Fitting a nanobody to a RelE/ParE family toxin

A site that mixes oily and charged side chains poses a double problem: a binder has to cover the hydrocarbon while leaving each nearby charge either a partner or access to water. The target here, a type II toxin-antitoxin system RelE/ParE family toxin from Cytophagales, offered such a surface, mostly helical, with isoleucines and leucines lying among acidic and basic residues. Every structure below, and every gain, loss or tie, was computed rather than measured.

Target sequence: MDYEIVIKPDAEIDIRDAVKWYEDKKEGLGLRFIKELDQKLIKIRNQPLLYQKRYKLVRMAILSVFKEAIHFTVEENRVYVHAVLATARDPKIWNKLS

Starting nanobody (VHH) sequence: QVQLQESGGGLEQPGGSLRLSCATSGVTSPVLALGWYRQAPGKQRELVATFLGRFLKDYADFVEGRFTISRDNAKNTVYLQMNGLRPEDTAVYYCHARFDNEETDGTDEYWGQGTQVTVSS

This is the structural model for those sequences.
């Protein structure tokens, strides 16, 4: 089944804010975040129902390196991304990345 | 070797339209950022519009819905459709790309030569 990713306005803001936050810490880090986010969104698009519901109808996928959580719902052939929120923006995590 | 070639710039009247094109070649990995910046005389280069990965577009606030970024993956080309042109849009417009560099665990940045857009008052 082919799913379409729809990034809701609040999630777009979350992503832009995260990119700015990471770029302020290290040049290029925002684009590394975009890389992992993009790869995870493709995985979600391919098999969104592998992610268990965590609250209400919302499912979560956590980035392995950046630890941001993608909050999404699945309706028919669409995946709606509602938020992208830090689970932990501990400097120790991104210091390990550098 | 990655190359970016812009075209489509020119002279327009206020309210007019232009479509900028950027042909990309030499790309062997997915683009992390691909889009457009501009630089007016005496000003810093500023983002106009860019793709971020496959799923996101980002536009500068001054675009105000007048410009649309798009891409044709079969032609390896990114476009900027510029409508409602204003004199303050006068600038050199540059195609910009960042690619992942797996060898350095960083990114490589590339710029085109630029194409002049002039909007006469």
């Amino acid at each position: 089944m082919d799913y379409e990713i729809v990034i809701k306005p609040d999630a777009e803001i979350d992503i832009r804010d995260a990119v700015k936050w990471y770029e302020d810490k290290k040049e290029g880090l925002g684009l590394r975040f975009i890389k992992e986010l993009d790869q995870k969104l493709i995985k979600i698009r391919n098999q969104p129902l592998l992610y268990q519901k965590r609250y209400k109808l919302v499912r979560m996928a956590i980035l392995s390196v950046f630890k941001e959580a993608i909050h999404f719902t699945v309706e028919e052939n669409r995946v709606y991304v509602h938020a992208v929120l830090a689970t932990a923006r501990d400097p120790k995590i991104w210091n390990k990345l550098s | 070797q990655v190359q970016l070639q812009e075209s489509g710039g020119g002279l327009e009247q206020p309210g007019g339209s232009l479509r900028l094109s950027c042909a990309t070649s030499g790309v062997t990995s997915p683009v992390l950022a691909l889009g457009w910046y501009r630089q007016a005389p005496g000003k810093q280069r500023e983002l106009v519009a860019t793709f971020l990965g496959r799923f996101l577009k980002d536009y500068a606030d001054f675009v105000e819905g007048r410009f649309t970024i798009s891409r044709d993956n079969a032609k390896n080309t990114v476009y900027l459709q510029m409508n409602g042109l204003r004199p303050e849009d006068t600038a050199v417009y540059y195609c910009h790309a960042r690619f992942d560099n797996e060898e350095t665990d960083g990114t490589d940045e590339y710029w085109g030569q630029g194409t002049q857009v002039t909007v006469s008052s």

Residues were numbered sequentially along each chain, without an antibody numbering scheme. Of the nanobody's binding loops, CDR2 supplied most of the starting interface. Its Phe55 lay against target Ile5, Ile7, Asp38, Leu41 and Ile42, a largely hydrophobic patch where strand met helix. Binder Leu52 touched target Ile34, binder Arg54 paired with target Asp38, and binder Leu56 rested on target Glu12 and Ile15. Leu32 of CDR1 and Asp100 of CDR3 both met target Lys35, while Arg98 of CDR3 leaned on target Leu31. Each design was made from, and compared with, the best so far, called the working design.

Basically, p.Phe55Leu with p.Arg98Tyr pushed predicted binding sharply downward. Binder Leu55 still touched target Leu41 and Ile42, but no longer reached Ile5, Ile7 or Asp38, and binder Arg54 slipped off target Ile42. Binder Tyr98 met target Leu31 as the arginine had. Poorer coverage of the hydrophobic patch seemed the likelier cause, and a new salt bridge from binder Asp105 to target Arg32 did not compensate.

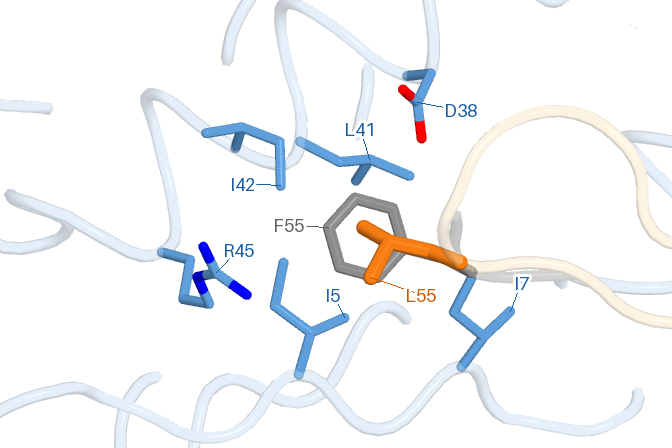
The p.Phe55Leu mutation, with the old side chain gray, the new one orange, and target residues including Ile5, Ile7, Leu41 and Ile42 blue. The close-ups each come from a single predicted structure, whose polar contacts are dashed; the text counts only contacts that most of the models share.

The mutations p.Leu52Asn and p.Gly106Ala likely disfavored complex formation, by a wide computed margin. Binder Asn52 stayed against target Ile34, and position 106 in CDR3 had no lasting contact before or after. An amide gives up hydrogen bonds to water when it settles against hydrocarbon, so the same contact may have come at a higher price.

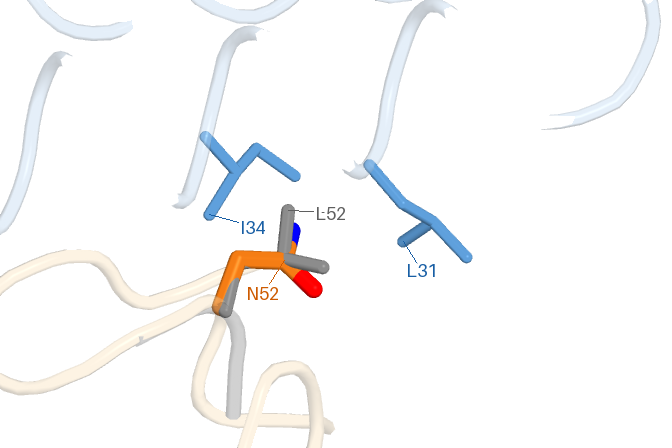
The p.Leu52Asn mutation beside target Leu31 and Ile34.

The pairing of p.Phe55Val with p.Leu56Phe was worth a look, because it impaired predicted binding to the target. Binder Val55 retained only target Ile7, whereas binder Phe56 kept target Glu12 and Ile15 and added Arg16. The short valine apparently could not span the patch, and a ring placed next door did not make up for it.

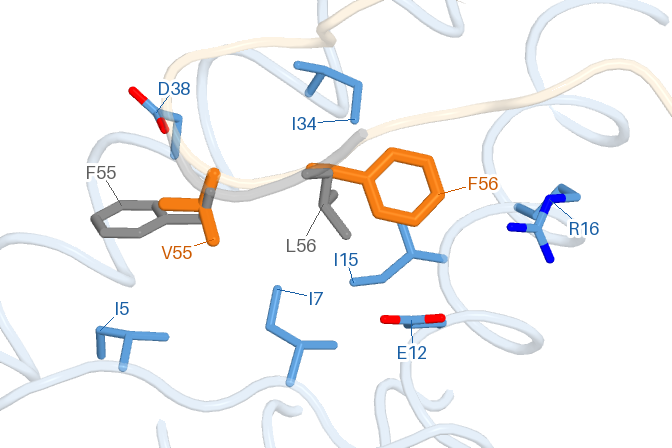
The p.Phe55Val and p.Leu56Phe mutations among target Ile5, Ile7, Glu12, Ile15 and Arg16.

Consider p.Leu52Ile with p.Gly53Ser, which greatly worsened modelled binding. Binder Ile52 only grazed target Ile34 and Arg16, while binder Ser53 settled on Ile34, which the glycine had merely brushed. CDR3 gained salt bridges to target Arg32 and Lys35, although its Asp100 stopped packing against that lysine. Branching close to the backbone at 52, or a side chain at 53, may have spoiled the fit of CDR2.

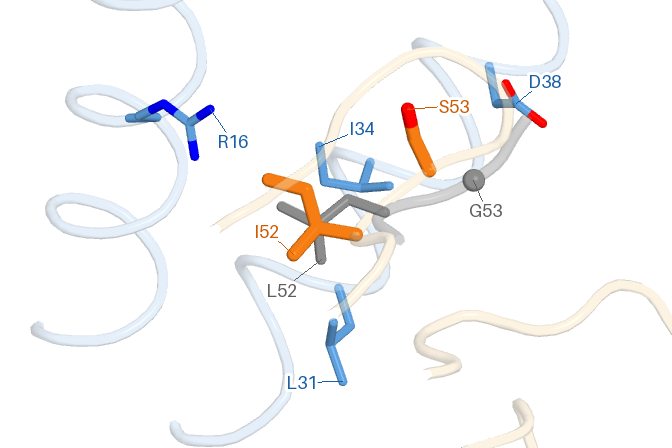
The p.Leu52Ile and p.Gly53Ser mutations with target Arg16, Leu31, Ile34 and Asp38.

Basically, p.Leu56Phe with p.Asp58Phe pushed predicted binding nowhere. Binder Phe56 left target Glu12, kept Ile15 and reached Ile7, Ile34, Leu37 and Leu41. Binder Phe58 lay against target Arg16, which the aspartate had hardly touched. The contacts did not explain why this broader packing brought no benefit, and the starting sequence remained the working design.

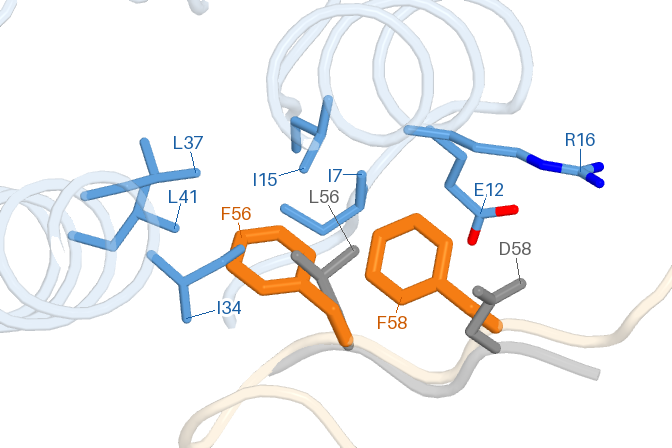
The p.Leu56Phe and p.Asp58Phe mutations among target Ile7, Ile15, Arg16, Ile34, Leu37 and Leu41.

Together, p.Ala33Gly and p.Gly53Val likely disfavored complex formation, and the predicted loss was large. Binder Ala33 had skimmed target Leu31, and binder Gly53 had skimmed target Ile34 and Asp38. The mutant could not be placed reliably on the target, so its contacts were unknown. Glycine takes little room and allows backbone angles that valine resists, which offered one possible reason.

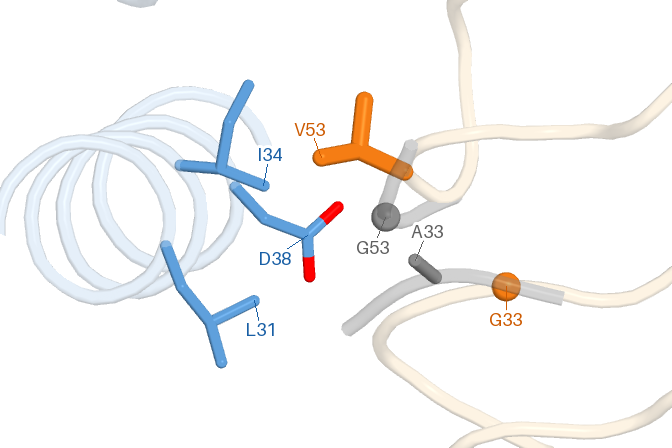
The p.Ala33Gly and p.Gly53Val mutations with target Leu31, Ile34 and Asp38.

The design with p.Leu32Phe and p.Phe55Tyr deserved a look, because it weakened computed binding. Binder Phe32 kept target Lys35 and added Leu31. Binder Tyr55 made a hydrogen bond to target Arg45 and held Ile5 and Leu41, but gave up Ile7, Asp38 and Ile42. Accommodating the hydroxyl may have drawn the ring away from part of the patch.

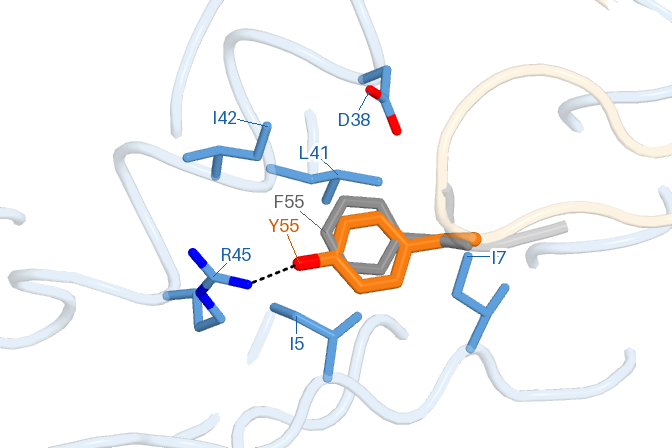
The p.Phe55Tyr mutation near target Ile5, Ile7, Leu41 and Arg45.

Consider p.Phe55Asn with p.Asp58Tyr, which made expected binding much worse. No trustworthy arrangement of the complex emerged, leaving no new contacts to inspect. Binder Asp58 had only grazed target Arg16, so the more plausible culprit was the exchange of a broadly packed ring at 55 for a small polar amide.

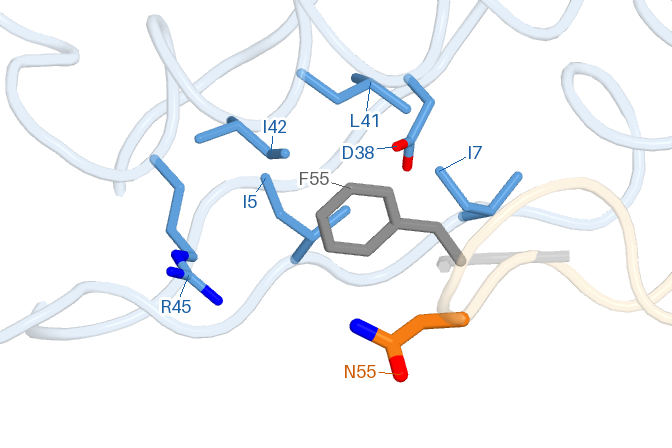
The p.Phe55Asn mutation with target Ile5, Ile7, Asp38, Leu41 and Ile42.

In short, p.Leu52Phe with p.Phe55Ser drove predicted binding far downward. Here too the nanobody's position was uncertain. Serine presumably could not cover the target patch that binder Phe55 had occupied, and a rigid ring at 52 may have fitted target Ile34 less well than leucine, but the effects could not be separated.

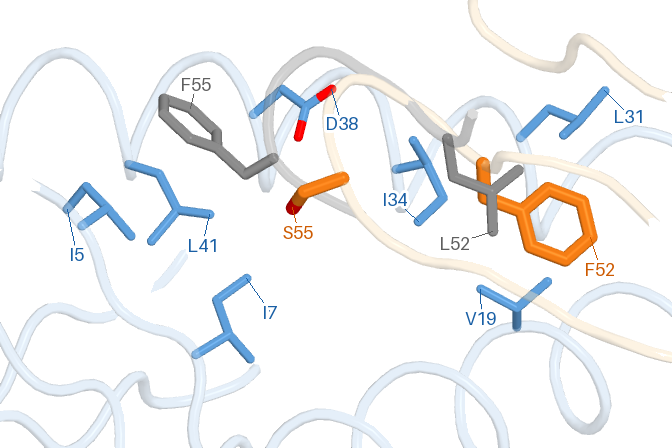
The p.Leu52Phe and p.Phe55Ser mutations with target Ile5, Ile7, Val19, Ile34 and Leu41.

The mutations p.Leu32Arg and p.Leu52Phe likely disfavored complex formation, and heavily so in the predictions. The binder's new arginine kept target Lys35, added Ile34 and formed a salt bridge with Asp38. Binder Phe52 still met target Ile34, and binder Asp105 gained a salt bridge to the target's own Arg32. These contacts did not account for the loss, though crowding or the cost of stripping water from a charge might have.

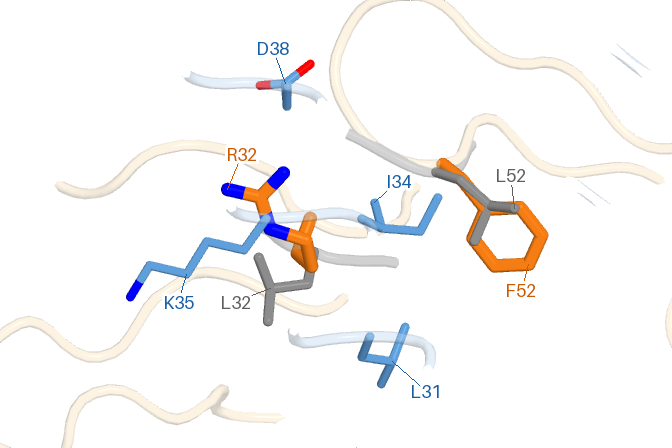
The p.Leu32Arg and p.Leu52Phe mutations beside target Leu31, Ile34, Lys35 and Asp38.

The pairing of p.Leu56Val with p.Arg98Val was worth a look, because it improved predicted binding to the target. Binder Val56 kept target Ile15 while easing off Glu12, and binder Val98 took over the arginine's contact with target Leu31. A compact, uncharged side chain plausibly suited each of these hydrocarbon partners, although neither mutation was tested alone. Both were carried into the working design.

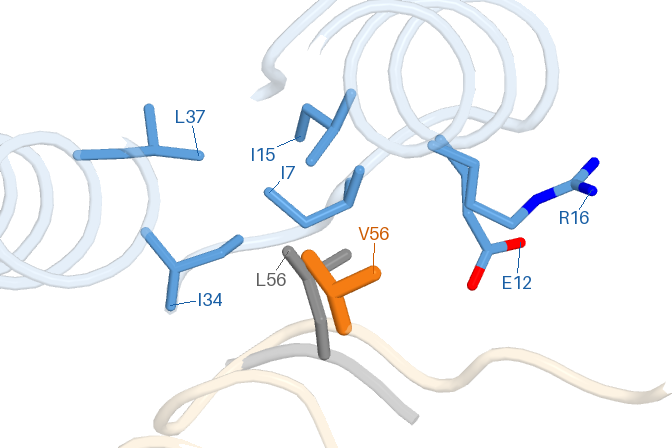
The p.Leu56Val mutation near target Ile7, Glu12, Ile15 and Arg16.

Consider p.Leu32Lys with p.Lys57Arg, which worsened modelled binding severely. In the working design, binder Leu32 touched target Leu31 and Lys35. The lysine kept only Lys35, and binder Val98 also lost target Leu31. Binder position 57 remained at the fringe of target Glu12 and Arg16. Uncovering a leucine while bringing positive charges together was a reasonable explanation.

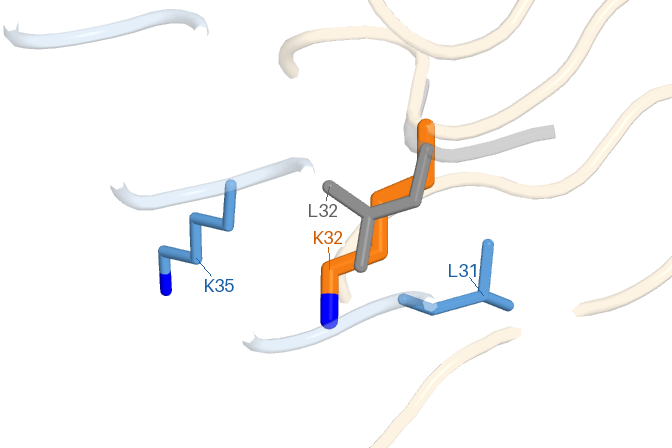
The p.Leu32Lys mutation beside target Leu31 and Lys35.

Basically, p.Ala33Pro with p.Gly53Ser sent computed binding steeply downward. Glancing contacts became closer, with binder Pro33 resting on target Leu31 and binder Ser53 hydrogen bonding to target Asp38. However, the nanobody shifted, parting its Leu32 from target Lys35 and its Leu52 from target Ile34. The new contacts seemed to come at the expense of established ones.

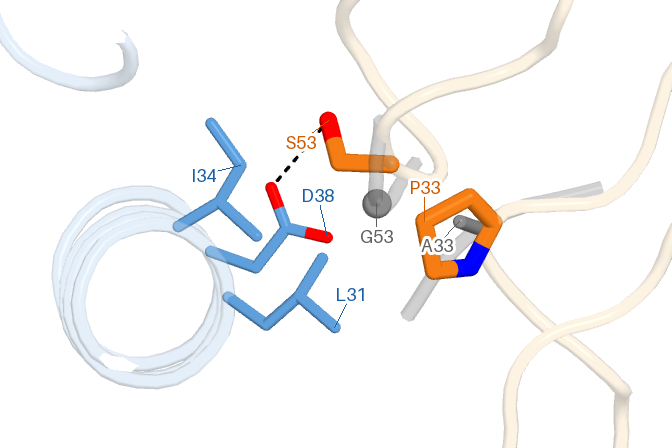
The p.Ala33Pro and p.Gly53Ser mutations with target Leu31, Ile34 and Asp38.

Together, p.Arg54Leu and p.Phe55Trp likely favored complex formation, according to the predictions. Binder Trp55 met the same target residues as phenylalanine, with a larger ring that may have covered them more fully. Binder Leu54 gave up the salt bridge to target Asp38 but kept the backbone hydrogen bond to it and the packing against Ile42. The change also removed a positive charge near target Arg45, perhaps relieving repulsion, and binder Ala33 now rested on target Leu31. Both mutations joined the working design.

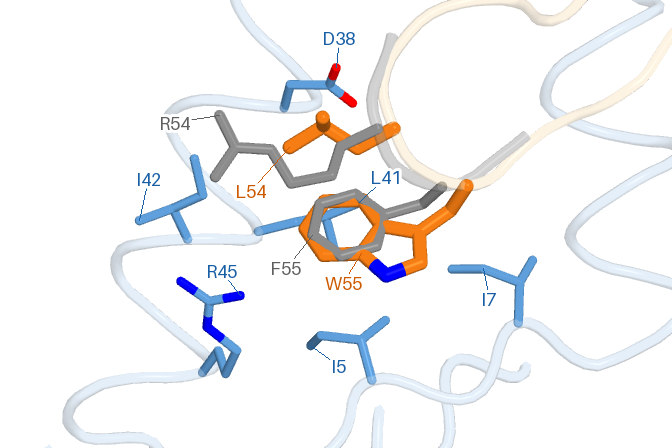
The p.Arg54Leu and p.Phe55Trp mutations among target Ile5, Ile7, Asp38, Leu41, Ile42 and Arg45.

The design with p.Ala33Ile and p.Val56Leu merited a look, because it impaired expected binding. Binder Ile33 stayed on target Leu31, and the restored Leu56 touched target Arg16 as well as Ile15. Their neighbors suffered: binder Lys57 lost a backbone hydrogen bond to target Glu12, binder Asp58 left target Arg16, and binder Val98 left target Leu31. Extra bulk at either position may have propped the surfaces apart.

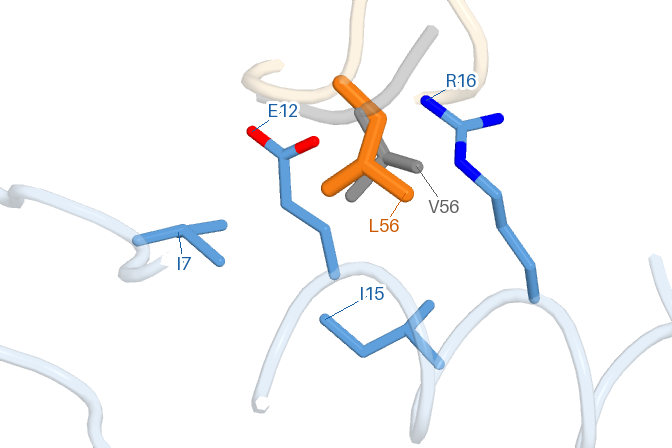
The p.Val56Leu mutation near target Ile7, Glu12, Ile15 and Arg16.

Consider p.Pro30Gln with p.Lys57Pro, which improved modelled binding. In CDR1, Pro30 had made no lasting contact, whereas Gln30 lay along target Lys35 and hydrogen bonded to its backbone and to target Gln39. Binder Pro57, lacking a backbone NH, replaced the hydrogen bond to target Glu12 with packing and kept the backbone bond to Arg16. The new polar contacts, a stiffer CDR2, or both apparently outweighed the packing lost by binder Ala33 and Leu54. The working design took both mutations.

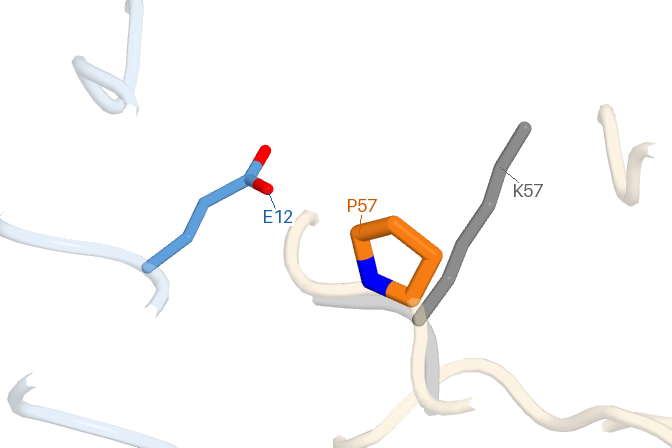
The p.Lys57Pro mutation beside target Glu12.

In essence, p.Leu32Tyr with p.Asp58Gln pushed predicted binding a long way down. Binder Tyr32 kept target Leu31 and Lys35, and binder Gln58 stayed on target Arg16. Binder Leu54 regained packing against target Asp38, but binder Val98 lost target Leu31. The ring may have displaced that valine, and the amide removed a negative charge that could have complemented the arginine.

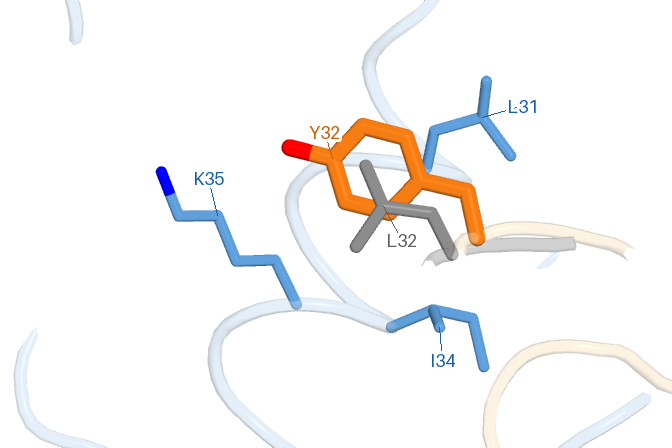
The p.Leu32Tyr mutation near target Leu31, Ile34 and Lys35.

The mutations p.Leu32Phe and p.Leu52Tyr likely disfavored complex formation, with a large computed penalty. Both rings kept the leucines' partners, target Leu31 and Lys35 for Phe32 and target Val19 and Ile34 for Tyr52. Target Arg16 gained contact with the tyrosine and a salt bridge to binder Asp58. Yet binder Val56 lost target Glu12, and binder Val98 again lost target Leu31, suggesting that the larger side chains disturbed the surrounding fit.

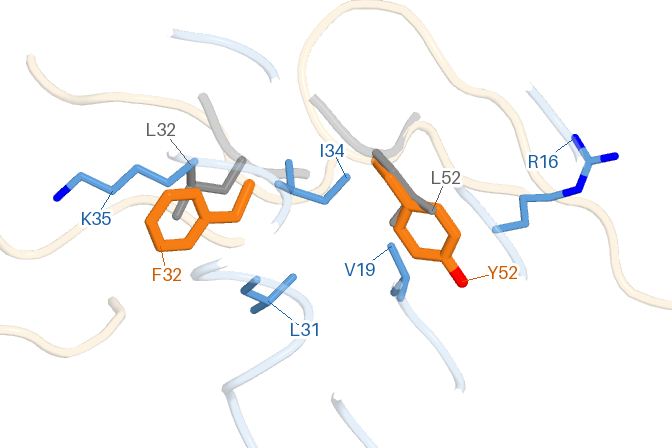
The p.Leu32Phe and p.Leu52Tyr mutations among target Arg16, Val19, Leu31, Ile34 and Lys35.

The best design overall therefore carried p.Pro30Gln, p.Arg54Leu, p.Phe55Trp, p.Leu56Val, p.Lys57Pro and p.Arg98Val. It was predicted to bind far better than the start, and its interface was modelled with confidence.

Final sequence: QVQLQESGGGLEQPGGSLRLSCATSGVTSQVLALGWYRQAPGKQRELVATFLGLWVPDYADFVEGRFTISRDNAKNTVYLQMNGLRPEDTAVYYCHAVFDNEETDGTDEYWGQGTQVTVSS

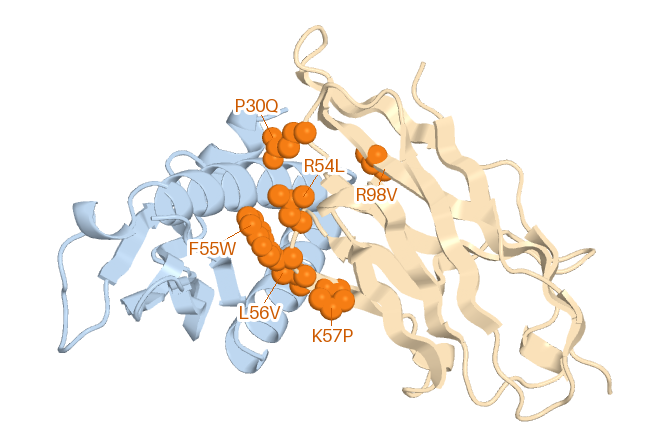
The whole final complex, with the target pale blue, the binder pale orange, and side chains that differ from the start as orange spheres.

The predictions favored a large aromatic side chain at binder position 55, spanning target Ile5, Ile7, Asp38 and Leu41, with tryptophan beside Leu54 the best combination tried. Around it they favored modest aliphatic side chains: leucine at 52 on target Val19 and Ile34, leucine at 32 and valine at 98 on target Leu31, and valine at 56 on target Ile15. Polar support came from binder Gln30 at target Lys35 and Gln39, from the backbones of binder Leu54 and Pro57 at target Asp38 and Arg16, and from binder Asp58, Asp100 and Asp105 facing target Arg16, Lys35 and Arg32, respectively.

The predictions disfavored designs with a smaller or more polar residue at binder position 55, those replacing Gly53, Ala33 or Leu52, and those with a ring or positive charge at 32. Because mutations came in pairs, each of these preferences remained an inference. Overall, the predictions favored preserving the close hydrophobic fit, since added salt bridges and hydrogen bonds repeatedly failed to rescue designs that disturbed it.